The binder covered a surface where the end of one target helix runs through a glycine-rich turn into a short strand, next to the leucines that close the last helix and the acidic tail that follows. The target was the PTS glucose/sucrose transporter subunit IIB from Actinomycetes, and the binder was a nanobody, numbered here sequentially along its chain. All structures and effects came from computational modelling and scoring of the interface, with no experimental measurement.

Target sequence: MTTAQPAPPYPGDKYQATAAVLRDLLGGSGNITALEHCVTRLRLSLTERSLVNDTALRDHPAVLGVLERDTFQIIVGPAAVAPLTAALRHLLGPDADS

Starting nanobody: QVQLVESGGGVVQPGRSLRLSCAASGFTFDNSNMGWYRQAPGKQRELVASIQVDTGSTNYADSVKGRFTISRDNSKNTMYLQMNSLKPEDTAVYYCAKWFFRSGSLHLYWGQGTQVTVSS

Folding the sequences together gives this model.
């Protein structure tokens, strides 16, 4: 049920901090045009692949791997994927006015 | 209604500077991620610069790093793009944009654009 429920609580500070770093390494919020997740991976669409800081992204402790197949994918592991996705969605879409 | 109105475009010689402005209304300016896109003739619209509302972090396309500076003034509900050392390759229509993320996807609002032409 998607109606009547309040927005879920914001994830803890460590996931917010990680999400902000990853968002910037991925070229900022406007560069990320779609975001989903699987069991262990973030799945993203990017508008400008060249804005990604590849070296810093792959070296980030939260990033276990990067795959580029049908989408840009970041492996973060099963414990982190859901809270990190929620933190990213929060940072990408402040939308109090719409 | 979200409204984004760009200004400051014009025709200039290479090496000169222009400052674009984006007057915004119809949304909470200081709670919105925003940026500048451009579209050159025959090319797709590309993200040029963005500024994150949460940290103030900026991102720039490689082609403009060191020459362009995005900024915003929350007291005037206005975003700026300072464009220095302009090159003919910077010729494009420049668009102010704001966006939000909903249902797993980015949704954008655009202004009507302002033309920048750099020619000798």
């Amino acid at each position: 049920m998607t109606t009547a429920q309040p927005a879920p609580p914001y994830p803890g500070d460590k996931y917010q901090a990680t999400a902000a770093v990853l968002r910037d390494l991925l070229g900022g919020s406007g560069n990320i045009t779609a975001l989903e997740h699987c069991v262990t991976r973030l799945r993203l669409s990017l508008t400008e692949r060249s804005l990604v800081n590849d070296t810093a992204l792959r070296d980030h402790p939260a990033v276990l791997g990067v795959l580029e197949r049908d989408t840009f994918q970041i492996i973060v592991g099963p414990a982190a994927v859901a809270p990190l996705t929620a933190a990213l969605r929060h940072l990408l879409g402040p939308d109090a006015d719409s | 209604q979200v409204q984004l109105v760009e200004s400051g475009g014009g025709v200039v010689q290479p090496g000169r500077s222009l400052r674009l402005s984006c007057a915004a209304s119809g949304f909470t300016f200081d709670n919105s991620n925003m940026g500048w896109y451009r579209q050159a003739p025959g090319k797709q619209r590309e993200l040029v610069a963005s500024i994150q509302v949460d940290t103030g972090s900026t991102n720039y396309a490689d082609s403009v790093k060191g020459r362009f500076t995005i900024s915003r003034d929350n007291s005037k509900n206005t975003m700026y793009l300072q464009m220095n050392s302009l090159k003919p390759e910077d010729t494009a229509v420049y668009y102010c944009a704001k966006w939000f993320f909903r249902s797993g996807s980015l949704h954008l609002y655009w202004g009507q654009g302002t033309q920048v032409t750099v020619s000798s």

Each round edited the reference, meaning the best design up to that point, and was compared with it.

## Round 1: Asn31Leu

The predicted effect of Asn31Leu in CDR1 was neutral, and the reference was kept. The asparagine had only grazed target Pro94 and Ala96, and the leucine found no stable contact. Binder Thr28 also lost its hydrogen bonds to target Asp97, at no evident cost.

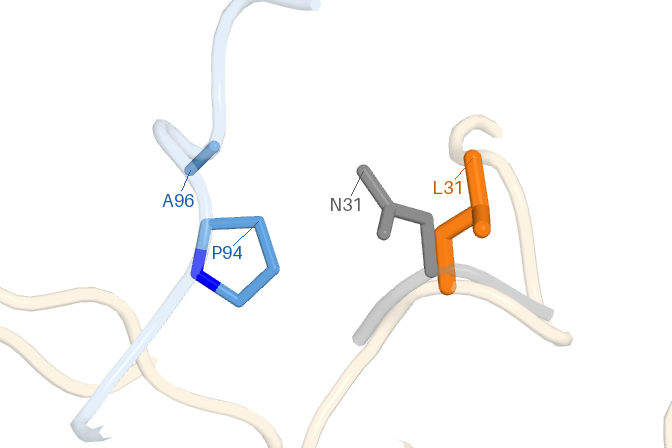
Binder Asn31Leu is shown near target Pro94 and Ala96, with the old side chain gray, the new one orange and target residues blue. The close-ups each come from a single predicted structure, whose polar contacts are dashed; the discussion ignores those that don't recur across predictions.

## Round 2: Thr28Leu

Thr28Leu in CDR1 scored far below the reference. The threonine had hydrogen-bonded to Asp97 in the target's tail through both backbone and side chain. Leucine has no hydroxyl to offer a carboxylate, and the variant could not be placed reliably on the target.

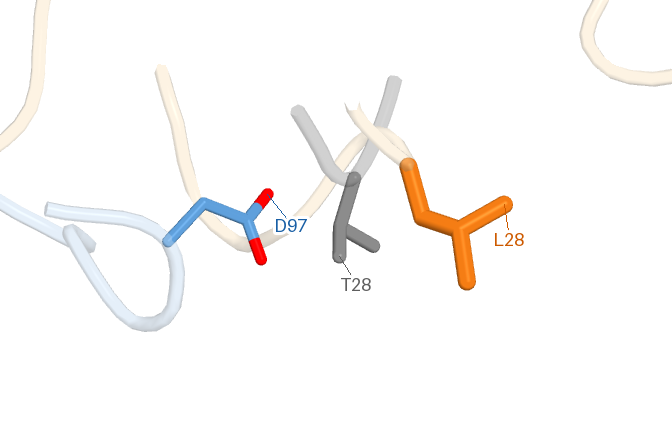
Binder Thr28Leu is overlaid on the reference pose beside target Asp97.

## Round 3: Thr28Tyr

Thr28Tyr had a strongly negative predicted effect. No dependable binding geometry emerged, although tyrosine retains a hydroxyl. Both replacements suggested a need for a small side chain here, since the bonds to target Asp97 had been lost harmlessly in round 1.

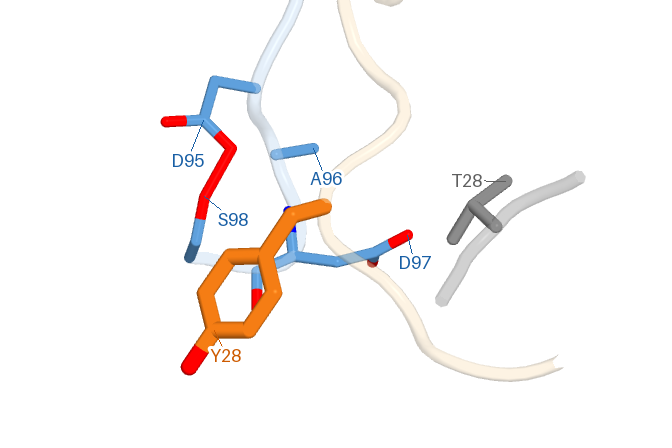
Binder Thr28Tyr is superimposed on the reference pose near target Asp95, Ala96, Asp97 and Ser98.

## Round 4: Asn33Leu and Tyr109His

Together, Asn33Leu in CDR1 and Tyr109His in CDR3 scored far below the reference. Binder Asn33 had hydrogen-bonded to target Ser29 and to the backbone of target Leu91 and Leu92, whereas Tyr109 had no lasting contact. The variant's placement was uncertain. Loss of the bridging amide was the likelier cause, but the edits were not separated.

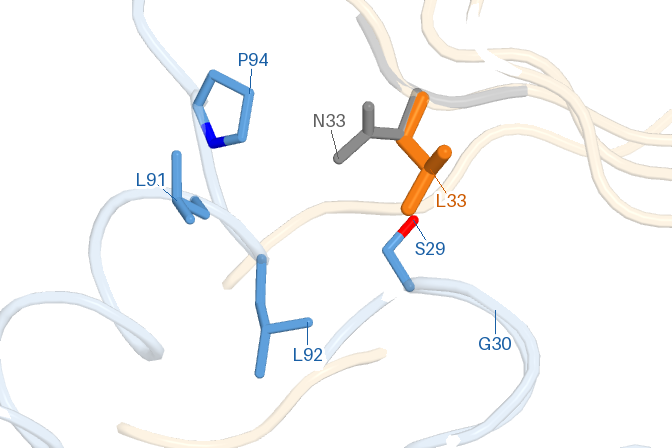
Binder Asn33Leu is drawn on the reference pose among target Ser29, Leu91 and Leu92.

## Round 5: Asn33Tyr

The predicted effect of Asn33Tyr alone was strongly negative. No convincing complex formed in the model. The aromatic ring was probably too large for the space where asparagine had linked target Ser29 to the end of the last helix.

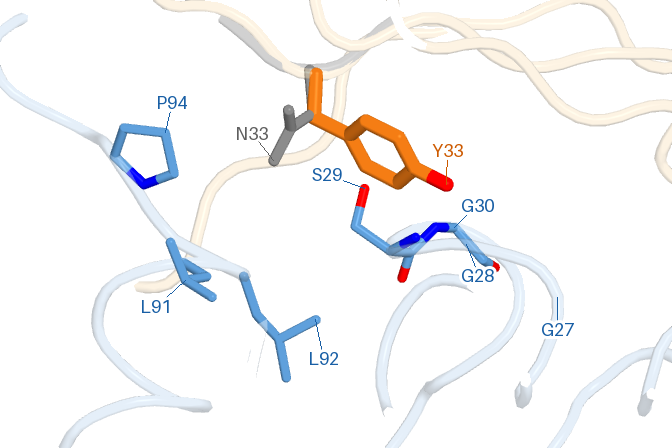
Binder Asn33Tyr is overlaid on the reference pose near target Gly28, Ser29, Leu91 and Leu92.

## Round 6: Ser105Arg

Ser105Arg in CDR3 scored above the reference and was carried forward. Both serine and arginine only brushed target Thr33 and Ala34, and binder Thr28 lost its backbone hydrogen bond to target Asp97. The contacts did not explain the gain, though a positive charge might suit the neighbourhood of target Glu36.

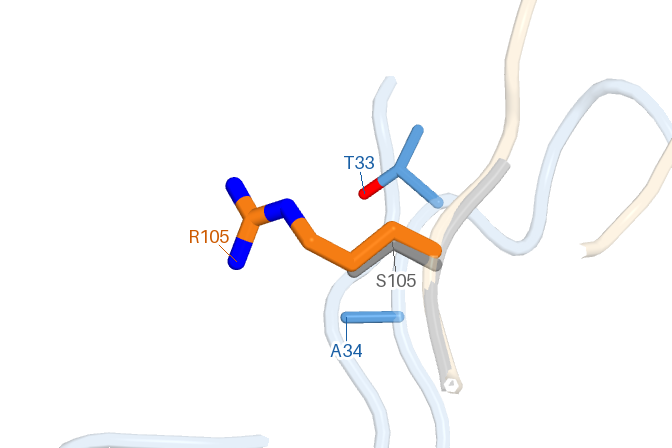
Binder Ser105Arg is shown beside target Thr33 and Ala34.

## Round 7: Phe101Leu

With Phe101Leu in CDR3, the design scored far below the new reference. The phenyl ring had rested against target Ile32, Ala34, Leu35 and Leu92, a hydrophobic patch between the strand and the last helix. The variant had no well-defined pose. Leucine is also nonpolar, so the patch appeared to require the ring's size or flat shape.

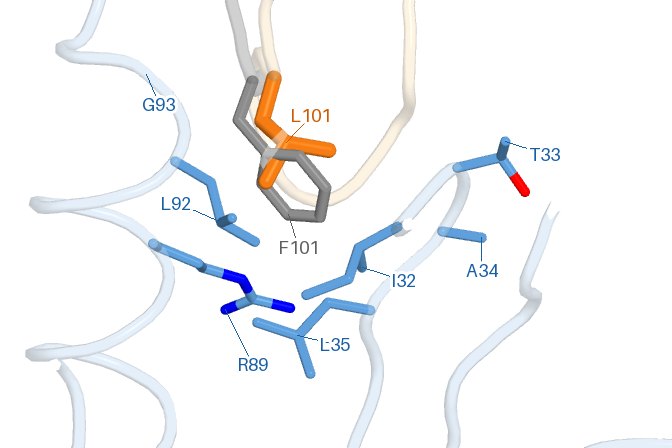
Binder Phe101Leu is shown among target Ile32, Ala34, Leu35 and Leu92.

## Round 8: Asp30Ser and Trp99Phe

Asp30Ser in CDR1 and Trp99Phe in CDR3 had a positive predicted effect, and both entered the reference. Binder position 30 made no stable contact before or after. At binder position 99, phenylalanine preserved the packing against target Ser29 and Gly30 but gave up tryptophan's hydrogen bond to Ser29. Binder Gln52 also lost its bond to that serine's backbone. A smaller ring may have fitted the turn better, or removing an acid may have helped near the acidic tail, but neither edit was tested alone.

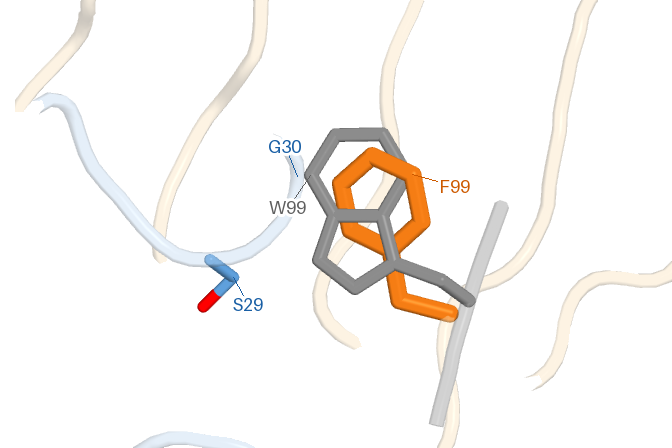
Binder Trp99Phe is shown against target Ser29 and Gly30.

## Round 9: Asn33Glu

Asn33Glu scored far below the reference. The asparagine now packed against target Ser29 while retaining its hydrogen bonds, and the glutamate variant could not be positioned with confidence. Glutamate is longer and, when charged, cannot donate hydrogen bonds, which probably made it a poor partner for the backbone carbonyls of target Leu91 and Leu92.

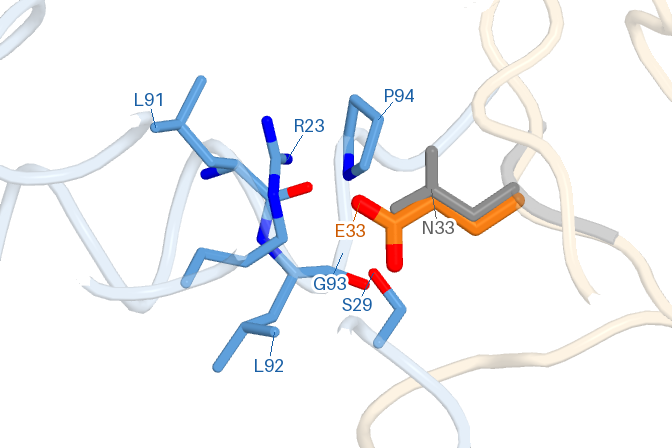
Binder Asn33Glu is superimposed on the reference pose near target Arg23, Ser29, Leu91 and Leu92.

## Round 10: Asn33Ile

For Asn33Ile, the predicted effect was strongly negative. The model gave no trustworthy arrangement of the two proteins. Isoleucine is fairly close to asparagine in size but cannot hydrogen-bond through its side chain, suggesting that the site beside target Ser29 needed polarity as well as compactness.

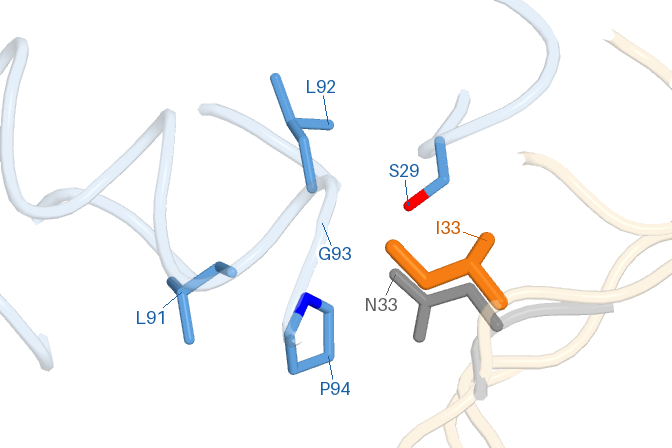
Binder Asn33Ile is drawn on the reference pose beside target Ser29, Leu91 and Leu92.

## Round 11: Leu106Tyr

Leu106Tyr in CDR3 left the design scoring far below the reference. The leucine had lain against target Gly30 and Thr33, its backbone hydrogen-bonded to that of Thr33. The variant's binding mode was unresolved. A bulkier ring may have held the two backbones too far apart to pair.

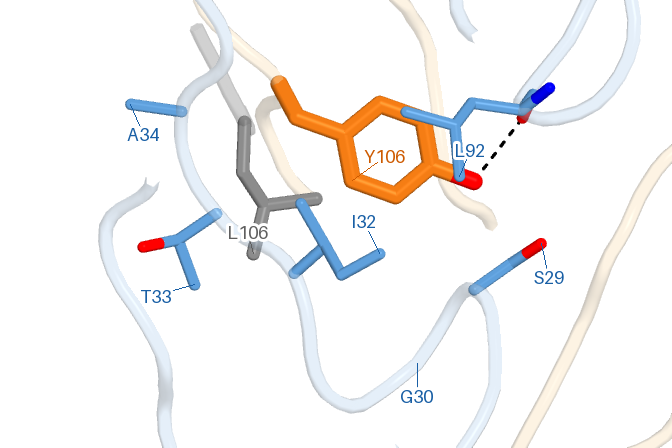
Binder Leu106Tyr is shown near target Gly30, Ile32 and Thr33.

## Round 12: Asp54Gly

Asp54Gly in CDR2 had a large negative predicted effect. The aspartate had formed a salt bridge with target Arg23 and packed against target Leu91, and glycine maintained neither contact. Binder Gln52 also lost its hydrogen bond to Arg23, and binder Leu47 its packing against target Asn31.

In exchange, Gln52 bonded to the backbone of target Ser29, while binder Phe101 gained packing against target Thr33 and a backbone bond to target Gly93. These additions apparently could not make up for the lost polar pairing with the arginine.

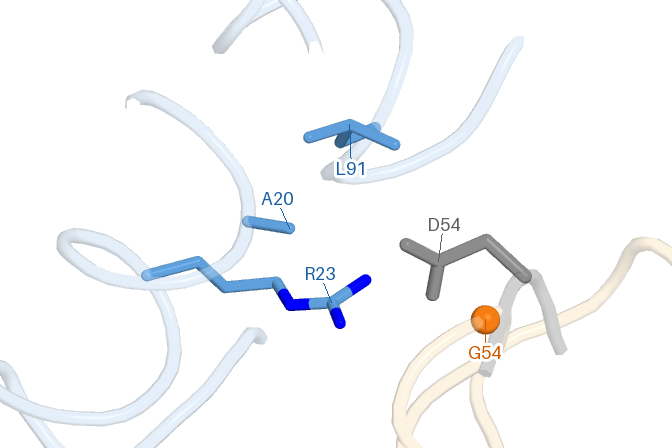
Binder Asp54Gly is shown with target Ala20, Arg23 and Leu91.

## Round 13: Ser57Leu and Asn59Glu

The CDR2 pair Ser57Leu and Asn59Glu scored far below the reference. Binder Ser57 had hydrogen-bonded to target Asp24, and binder Asn59 had sat against target Gly27. No reliable pose was obtained. The pair removed a hydroxyl partner of Asp24 and introduced a negative charge nearby, and either change could have been responsible.

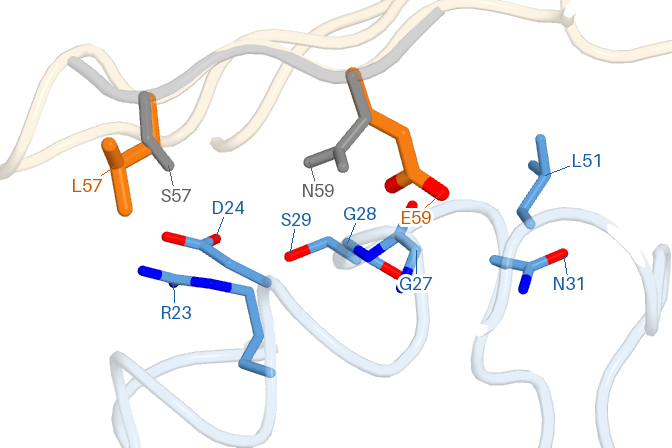
Binder Ser57Leu and Asn59Glu are overlaid on the reference pose near target Arg23, Asp24 and Gly27.

## Round 14: Gln52Leu and Phe101Leu

Combining Gln52Leu in CDR2 with Phe101Leu gave a strongly negative predicted effect. Binder Gln52 had hydrogen-bonded to target Arg23 and Ser29 and packed against the arginine, while Phe101 had covered target Ala34, Leu35 and Leu92. The resulting complex was poorly defined. Because Phe101Leu alone had already been very damaging, the cost of losing the glutamine remained unknown.

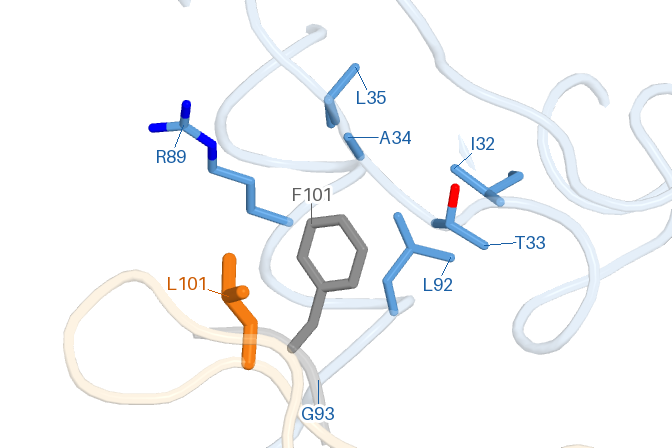
Binder Phe101Leu is superimposed on the reference pose among target Ile32, Ala34, Leu35 and Leu92.

## Round 15: Asn59Arg

Asn59Arg scored below the reference. Arginine kept the packing against target Gly27 and added hydrogen bonds to the backbone of target Asp24 and Leu51, and binder Gln52 regained its bond to the backbone of target Ser29. These contacts did not account for the decline, although confining a long, charged side chain may have carried a cost.

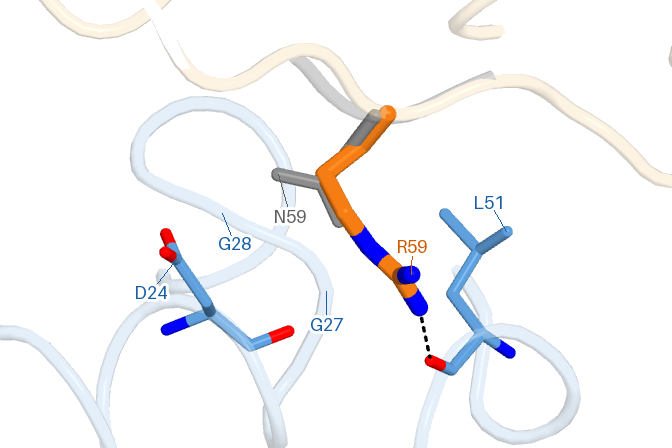
Binder Asn59Arg is shown with target Asp24, Gly27, Gly28 and Leu51.

## Round 16: Asn33Glu and Gln52Ala

The predicted effect of Asn33Glu with Gln52Ala was strongly negative. The edits removed both binder amides that had hydrogen-bonded to target Ser29, along with their links to target Arg23, Leu91 and Leu92. The variant found no credible pose. Any room freed by alanine did not rescue the glutamate, and alanine's own effect was not isolated.

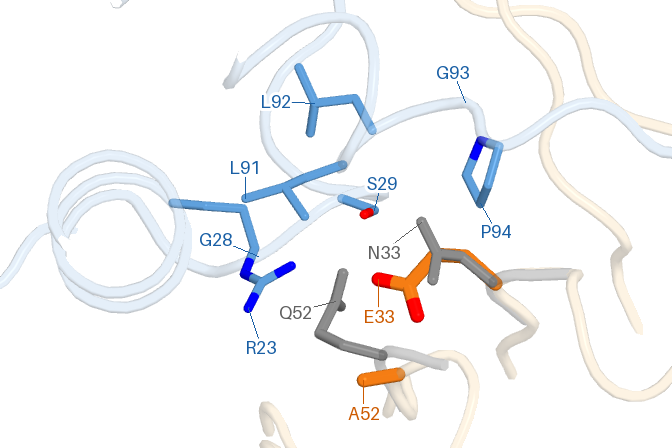
Binder Asn33Glu and Gln52Ala are drawn on the reference pose near target Arg23, Ser29, Leu91 and Leu92.

## Round 17: Arg105Gly

Arg105Gly scored far below the reference. The arginine had made only glancing contact with target Thr33, Ala34 and Glu36, yet without it the binder could not be placed securely. Direct contacts explained little. Glycine may have loosened the CDR3 segment that paired with the target strand, besides removing a possibly helpful charge.

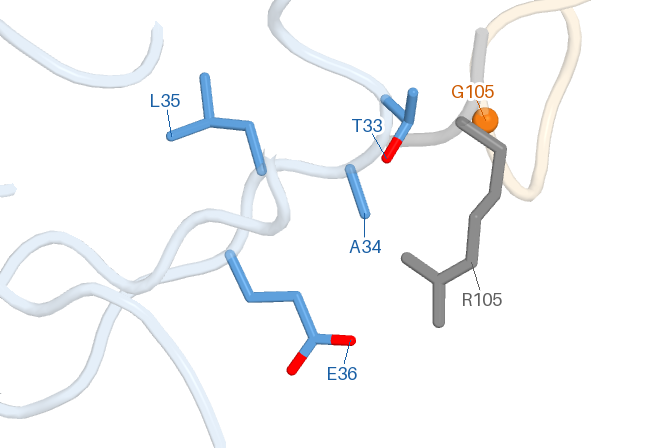
Binder Arg105Gly is overlaid on the reference pose along target Thr33, Ala34, Leu35 and Glu36.

## Round 18: Phe100Ser

Phe100Ser in CDR3 had a positive predicted effect and became part of the reference. The ring had by then only skimmed target Asp95, and serine made no persistent contact. Elsewhere, binder Val53 gained packing against target Pro94. Removing a bulky nonpolar group beside the acidic tail may have let that tail settle against the binder.

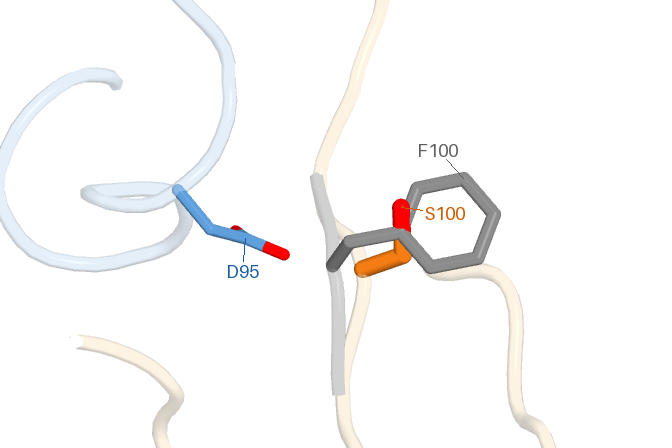
Binder Phe100Ser is shown near target Asp95.

## Round 19: Asn33Glu and Gly104Asp

Asn33Glu paired with Gly104Asp in CDR3 scored far below the reference. Binder Gly104 had formed a backbone-to-backbone hydrogen bond with target Leu35, and Asn33 had still bridged target Ser29, Leu91 and Leu92. The variant's orientation on the target was uncertain. Asn33Glu could have sufficed for the loss, so tolerance for aspartate at position 104 was not established.

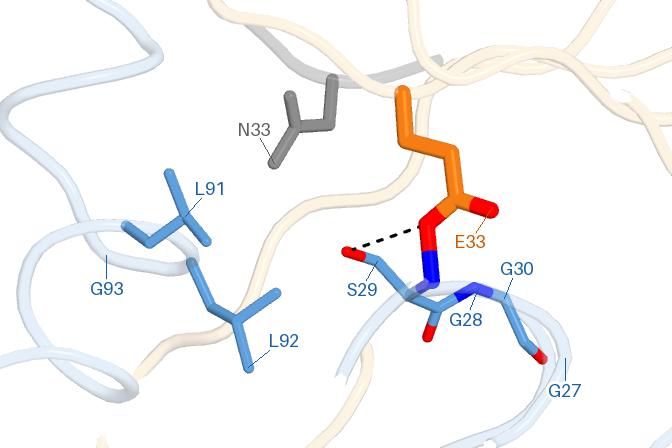
Binder Asn33Glu is shown among target Ser29, Gly30, Leu91 and Leu92.

## The resulting design

The best design was the reference set in round 18, which carried Asp30Ser, Trp99Phe, Phe100Ser and Ser105Arg. It scored far above the starting nanobody, and its interface was predicted with confidence.

Final nanobody: QVQLVESGGGVVQPGRSLRLSCAASGFTFSNSNMGWYRQAPGKQRELVASIQVDTGSTNYADSVKGRFTISRDNSKNTMYLQMNSLKPEDTAVYYCAKFSFRSGRLHLYWGQGTQVTVSS

In this model the target's tail was held by binder Asn31 and Val53 at target Pro94, and by a salt bridge from binder Lys98 to target Asp95. Leu47 of the binder framework lay against target Gly30 and Asn31. Of the edited residues, only Phe99 made substantial contact with the target.

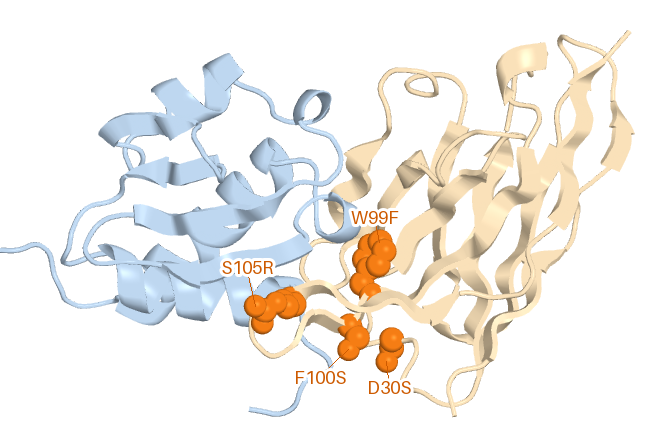
The final complex is shown with the target pale blue, the binder pale orange and the side chains that differ from the start as orange spheres.

## What the target wants from a binder

The predictions favored a compact polar group at the centre of the site. Binder Asn33 joined target Ser29 to the backbone of Leu91 and Leu92, and every design with an aliphatic, aromatic or acidic replacement scored far lower. Facing target Arg23 and Asp24, they favored an acid at binder position 54 and asparagine over arginine at 59. Binder Gln52 and Ser57 supplied further hydrogen bonds, though neither was edited alone.

Along the target's turn and strand, the preferred binder side chains were phenylalanine at 101 for the hydrophobic patch and leucine at 106, with Phe99 covering the turn and the backbones of Gly104 and Leu106 pairing with the strand. At the margins, the predictions favored threonine at binder position 28, serine over phenylalanine at 100, and arginine over serine or glycine at 105.

They argued against enlarging binder positions 28 or 106, replacing the ring at 101 with leucine, and giving up either the amide at 33 or the salt bridge to target Arg23.